Designing a nanobody against an EthD domain-containing protein

A loop phenylalanine, next to a proline, stands out in the site studied here on an EthD domain-containing protein from Sphingomonadaceae. The helices around it offer a mixture of charged and nonpolar side chains.

The target sequence is: MKLLCLLKRKAGMTAQEFRDYYEANHVPLVTRLLPFFTAYERNYRNPEHEFAPAHVGNQFTGPDFDVVTEISFASAEDYRRMLAALEDPAIGEPIRRDEENFLDRDSLALYMVDTISSPGAITPS

The binder is a nanobody (VHH), and its starting sequence is: DVQLQESGGGLVQAGGSLRLSCAASGSIFSGGAAGWWRQAPGKEREFVARIFRGETKVLADSVKGRFTISIDSAENTLALQMNRLKPEDTAVYYCFAIDERVYWGQGTQVTVSS

Predicted starting complex, target first:
Amino acid sequence: MKLLCLLKRKAGMTAQEFRDYYEANHVPLVTRLLPFFTAYERNYRNPEHEFAPAHVGNQFTGPDFDVVTEISFASAEDYRRMLAALEDPAIGEPIRRDEENFLDRDSLALYMVDTISSPGAITPS
Amino acid sequence: DVQLQESGGGLVQAGGSLRLSCAASGSIFSGGAAGWWRQAPGKEREFVARIFRGETKVLADSVKGRFTISIDSAENTLALQMNRLKPEDTAVYYCFAIDERVYWGQGTQVTVSS
Repeated sequence: MKLLCLLKRKAGMTAQEFRDYYEANHVPLVTRLLPFFTAYERNYRNPEHEFAPAHVGNQFTGPDFDVVTEISFASAEDYRRMLAALEDPAIGEPIRRDEENFLDRDSLALYMVDTISSPGAITPS
Repeated sequence: DVQLQESGGGLVQAGGSLRLSCAASGSIFSGGAAGWWRQAPGKEREFVARIFRGETKVLADSVKGRFTISIDSAENTLALQMNRLKPEDTAVYYCFAIDERVYWGQGTQVTVSS
């Protein structure tokens, strides 16, 4: 089970400042306080490699976001435990306050998704 | 409904050791997240340590290398071993566990004299 978070940087921040803050401050905070996930991944846009496949037009002009964060859970129960932890002010307030330092919180978009994978021809090393 | 009860607090000289214990009325420690927060006078609660499913441990930077968190599955207890204690470690220590909600103990006082 996987949660997708589409996040946009706070007004006045550069993309680099946003990434630096998120990786150095928010990621360690979340990992310390919320142990319920099997993976915590941040997918930043990579404009250098954004060229569309020839069979479609330019498709890299879609939704405005800075990062897609993926959070994976072994079960729905572990996700519910994360939600219960966030409701407690001792745990949730430090996280909420830190989000105000780097996120546009009004633009947050969350999606719970089913992940279906196929093996690739190339084995990762 | 789960109840948590801390024990092992007290007065100790700087450089000394204490072992805190937390007993649960249910089998909550092996399946979920549990740990310790502390609160010094006039300060907000601060994270100390947590363990997830008896295995994955995280400690605050201020206690890393001095404190150890563990679960005794046979006794259904959570423990915090505190070594090389400093006056800055003086606080009420609260056991917590997370399942359908966050459960807190009533706290145990730790006082480290210089």

All structures here are modeled, so read every effect on binding as a prediction, not a measurement. Residues are numbered sequentially along each chain rather than by an antibody scheme. The nanobody meets the target with its three binding loops, CDR1 to CDR3, and with framework residues W37, F47 and W104. Each candidate is made from and compared with the current lead, the best design so far, which at first is the starting design.

1. The first candidate pairs F52W with V58Y in CDR2, where F52 rests on the target's P35 and F36, and V58 on its R32. The calculation disfavors the pair, and the starting design stays. No reliable bound arrangement emerges. Both swaps add bulk, so crowding is possible, but neither can be singled out.

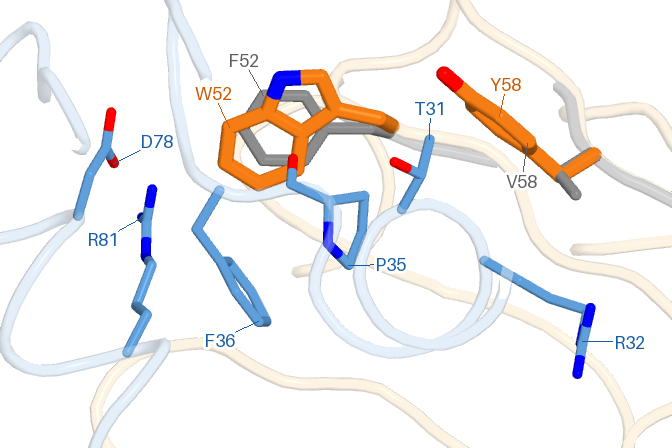
F52W and V58Y, with old side chains in gray, new ones in orange, and target residues including R32, P35 and F36 in blue. Here and below, any dashes link polar atoms that lie close in one sampled model; a bond that most other predictions lack is treated as absent in the text.

2. R53V replaces a CDR2 arginine that forms a salt bridge with target D78 while lying near the like charge of target R81. The swap is expected to hurt badly and is dropped. The model cannot place this candidate with confidence. Valine cannot pair with D78, which suggests that the attraction is worth more than relief from the nearby positive charge.

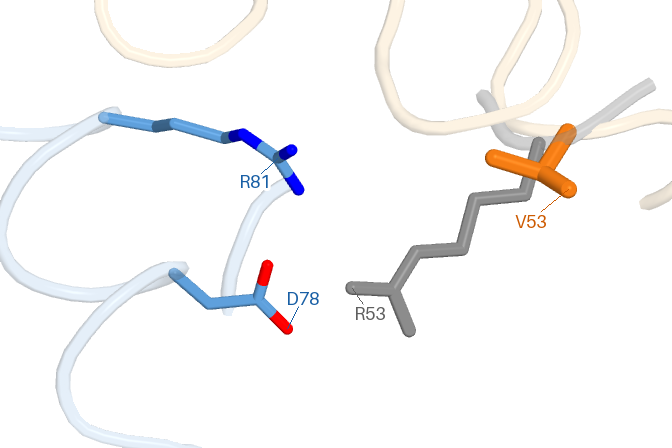
R53V laid onto the starting design's pose, with target D78 and R81.

3. G31A and R53I come together. In CDR1, G31 makes a backbone hydrogen bond to target R81, while R53 pairs with target D78. This candidate is strongly disfavored and set aside. Its placement is uncertain too. Isoleucine, like valine, removes the charge at position 53, a plausible shared cause, although G31A may contribute.

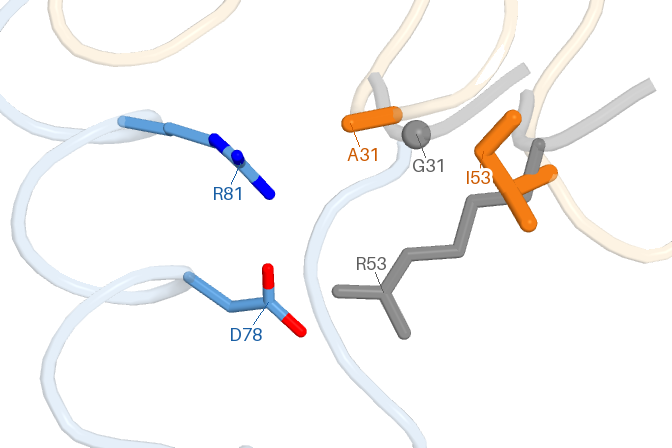
G31A and R53I superimposed on the starting design's pose, beside target D78 and R81.

4. S30G changes a CDR1 serine with no lasting target contact, and I98V shortens a CDR3 side chain that lies against target F36 and A85. The calculation weighs heavily against them, leaving the current lead unchanged. There is no dependable pose to inspect. Glycine might loosen CDR1 and valine might alter the packing, but their effects are not separated here.

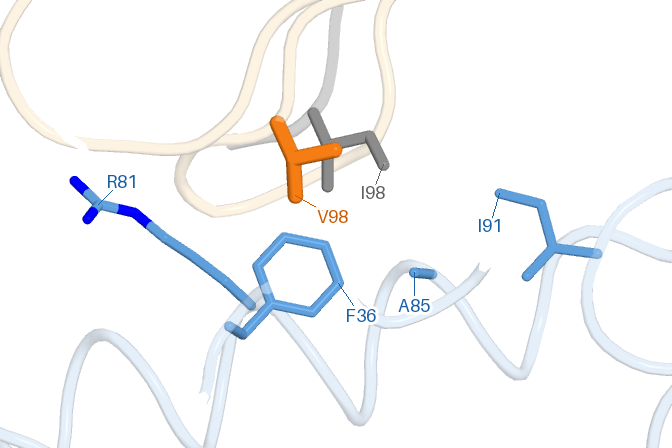
I98V among target residues F36, R81, A85 and I91.

5. T56D puts a negative charge in CDR2, replacing a threonine that has no consistent contact with the target. It is strongly favored by the calculation, and the candidate becomes the current lead. D56 makes no steady contact either, though binder I98 now also reaches target I91. The contacts do not explain so large a gain; an indirect effect on loop shape or charge balance is possible.

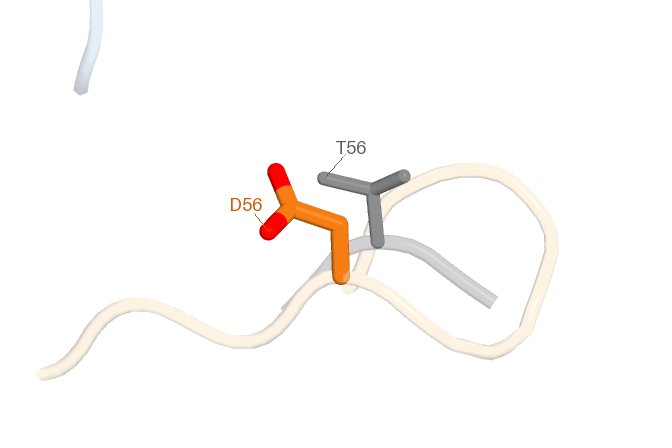
T56D, with no target residue near enough to be drawn.

6. R50E reverses the charge of a CDR2 arginine that hydrogen-bonds to the backbone of target T31 and R32 and leans on P35. It is expected to hurt severely and is not kept. No convincing complex is found. Arginine can donate hydrogen bonds to backbone carbonyls, whereas glutamate cannot and would probably be repelled by them.

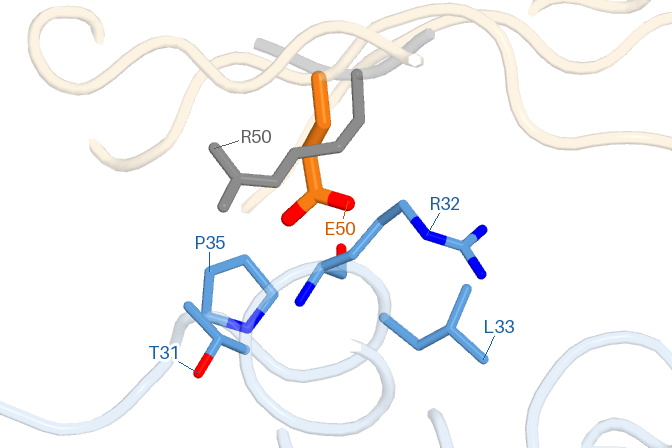
R50E beside target T31, R32, L33 and P35.

7. The next candidate combines R53K with D99Y. R53 pairs with target D78, and D99 in CDR3 forms a salt bridge with target R81 while sitting near the like-charged E77. The combination is strongly disfavored, so the current lead stands. K53 keeps the bridge to D78, but Y99 only rests against R81. Framework packing also suffers: W37 loses target A90, F47 loses target L33, and W104 no longer lies against target D88. The bulky tyrosine may shift the nanobody, though this candidate alone cannot show that.

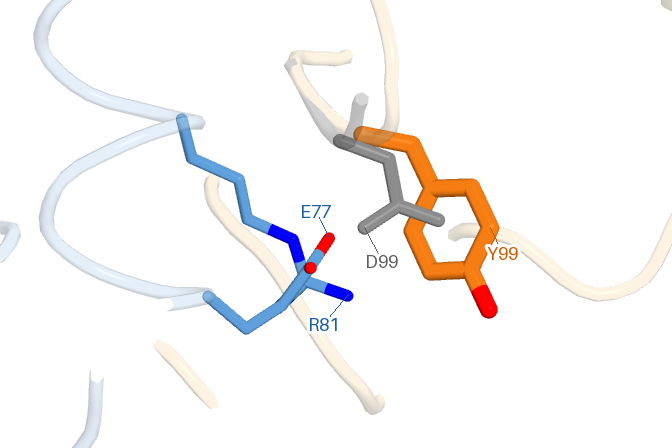
D99Y with target E77 and R81.

8. F52W is now paired with V102I. F52 sits against target P35 and F36, and V102 in CDR3 against target D88 and I91. Together the swaps are expected to hurt a great deal, and the candidate is discarded. With no trustworthy pose, the cause remains open. Either enlargement, or the two together, could disturb the fit in this design.

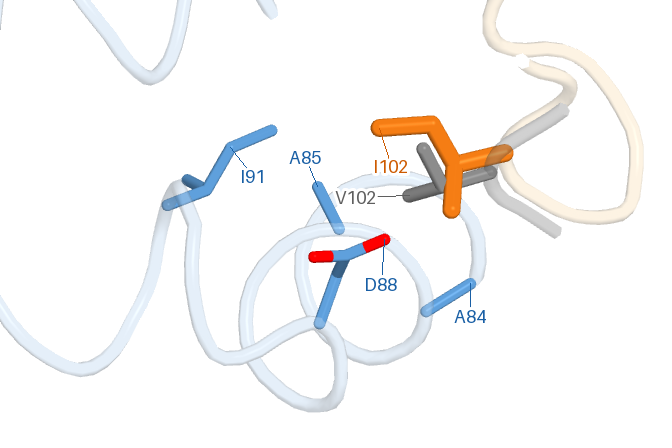
V102I near target A84, A85, D88 and I91.

9. G31E and F52H alter the glycine whose backbone bonds to target R81 and the ring that covers target P35 and F36. The calculation disfavors this candidate by a wide margin, and neither swap is retained. E31 only grazes R81. H52 touches P35 and hydrogen-bonds to its backbone, but loses F36. Binder A33 gains contact with P35, while W37, I98 and W104 lose packing against target A90, I91 and D88, respectively. These scattered losses may outweigh the new bond.

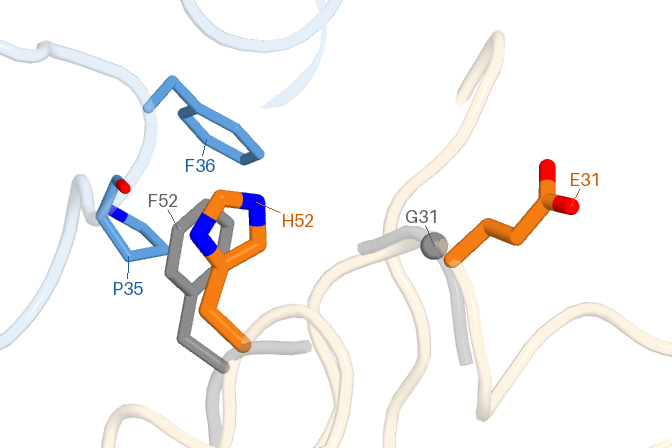
F52H and G31E, shown with target P35 and F36.

10. A33L enlarges a CDR1 alanine that touches target F36. The swap is expected to help, and it joins T56D in the current lead. The binder's new L33 contacts both P35 and F36, and target I91 is now met by binder W104 in place of I98. Leucine probably fills space beside the nonpolar loop that alanine leaves open.

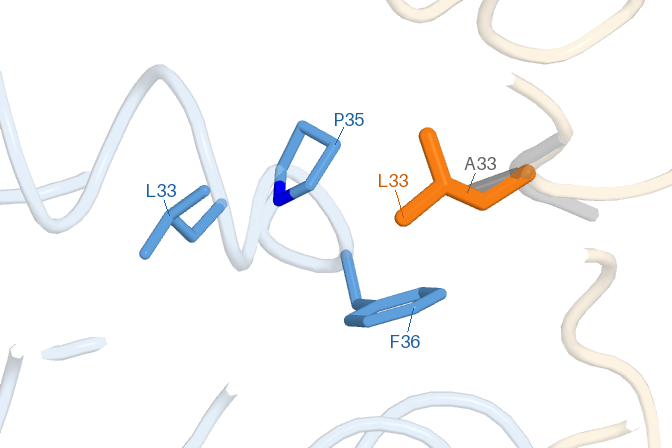
The binder's A33L beside the target's L33, P35 and F36.

11. L33I exchanges that binder leucine, nestled against target P35 and F36, for its isomer. The change is strongly disfavored, so leucine stays. I33 touches the same target residues, but binder W104 loses target I91. The contacts say little about the size of the drop. Isoleucine branches closer to the backbone, and that shape may fit this position poorly.

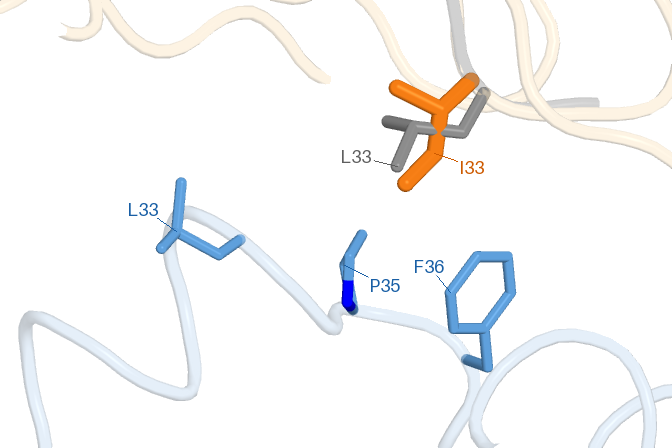
The binder's L33I with the target's L33, P35 and F36.

12. R101N replaces a CDR3 arginine that only brushes target A84. The calculation is essentially indifferent, and the current lead keeps R101. N101 has no persistent target contact, and binder V102 loses its contact with target I91. Position 101 appears to contribute little to the interface.

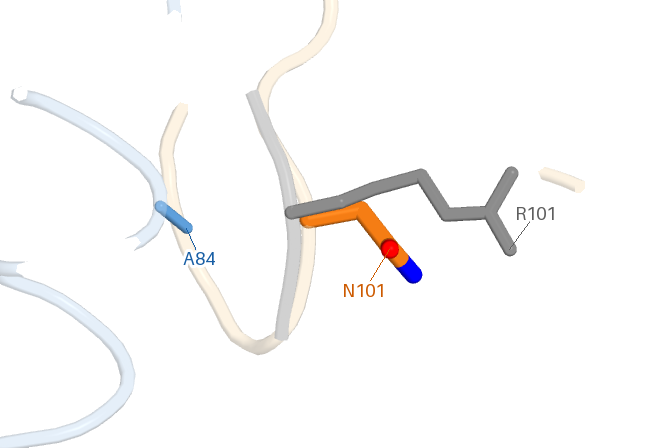
R101N next to target A84.

13. G31S adds a small polar side chain to a CDR1 glycine that, in the current lead, no longer holds a steady target contact. Predicted binding is about the same, and glycine is retained. S31 does not engage the target either, which probably explains the lack of effect.

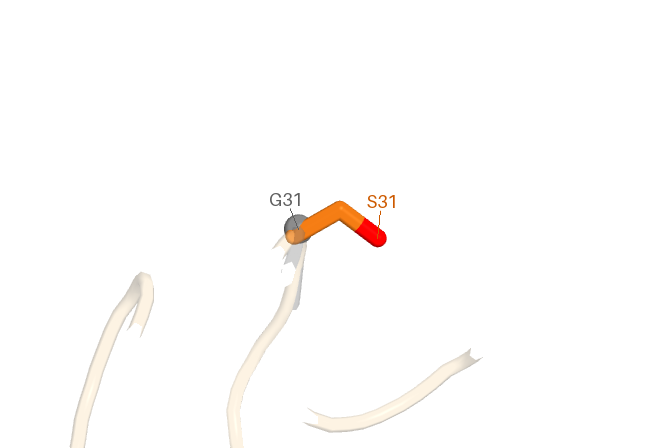
G31S, with no target residue within drawing range.

14. F52W and I98V are tried together. F52 lies on target P35 and F36, and I98 on target F36 and A85. The pair is favored by the calculation, and both swaps enter the current lead. W52 keeps P35 and F36, reaches target D78 and hydrogen-bonds to the P35 backbone. V98 touches F36 and target R81. Binder G31 regains its backbone bond to R81, while D99 loses its salt bridge there and W104 loses target I91. Tryptophan may suit the loop by combining a broad ring with a hydrogen-bond donor. Yet each swap appears earlier in disfavored candidates, so the gain may depend on their pairing, on the absence of their earlier partners, or on the binder's D56 and L33.

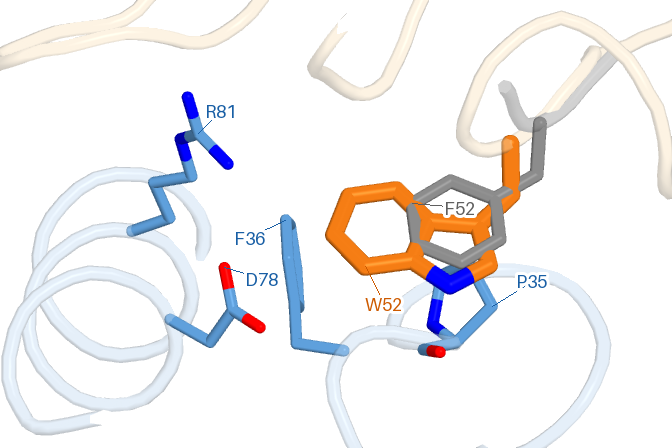
F52W among target P35, F36, D78 and R81.

15. F96Y adds a hydroxyl to a CDR3 ring that rests on target I91. It is expected neither to help nor to hurt, and F96 remains. Y96 makes the same contact, suggesting that the ring does the work and the hydroxyl adds little.

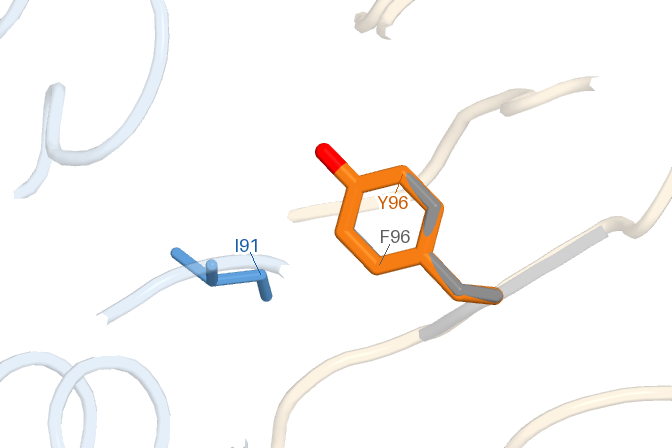
F96Y beside target I91.

16. R53K, this time alone, changes the arginine that pairs with target D78 near target R81. The calculation finds little difference, so the current lead is unchanged. K53 preserves both the salt bridge and the nearby like charge. Either positive side chain seems to serve, which points to D99Y as the likelier problem in candidate 7, although the surrounding design differs.

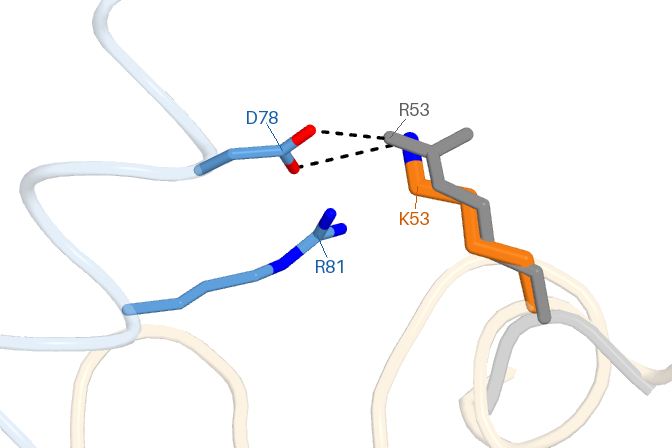
R53K with target D78 and R81.

The best design overall is candidate 14, which carries A33L, F52W, T56D and I98V. The calculation strongly favors it over the start and models its interface with confidence.

Its sequence is: DVQLQESGGGLVQAGGSLRLSCAASGSIFSGGLAGWWRQAPGKEREFVARIWRGEDKVLADSVKGRFTISIDSAENTLALQMNRLKPEDTAVYYCFAVDERVYWGQGTQVTVSS

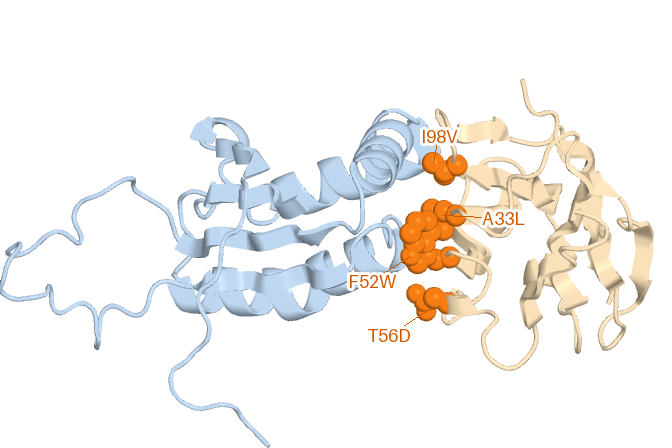
The whole final complex, with the target in pale blue, the binder in pale orange and side chains that differ from the start as orange spheres.

The predictions favor a binder that covers the target's P35 and F36 with well-fitted nonpolar side chains. That means leucine at binder position 33 and, in that setting, tryptophan at 52 together with valine at 98. Around this core they favor arginine at 50, donating hydrogen bonds to the backbone of target T31 and R32, and arginine or lysine at 53, facing target D78. Aspartate at 56 is strongly favored despite having no steady contact.

In the final model, binder W37, F47, F96, V102 and W104 together cover target L33, D88, A90 and I91, and binder E44 forms a salt bridge with target R97. Of these positions only 96 is tested alone, and it accepts phenylalanine or tyrosine. Serine at binder position 31 and asparagine at 101 are also tolerated.

The predictions argue against glutamate at 50, a nonpolar replacement at 53, isoleucine at 33 and probably tyrosine at 99. S30G, G31A, G31E, F52H, V58Y and V102I appear only in disfavored pairs, so they call for caution, but their individual effects are unknown.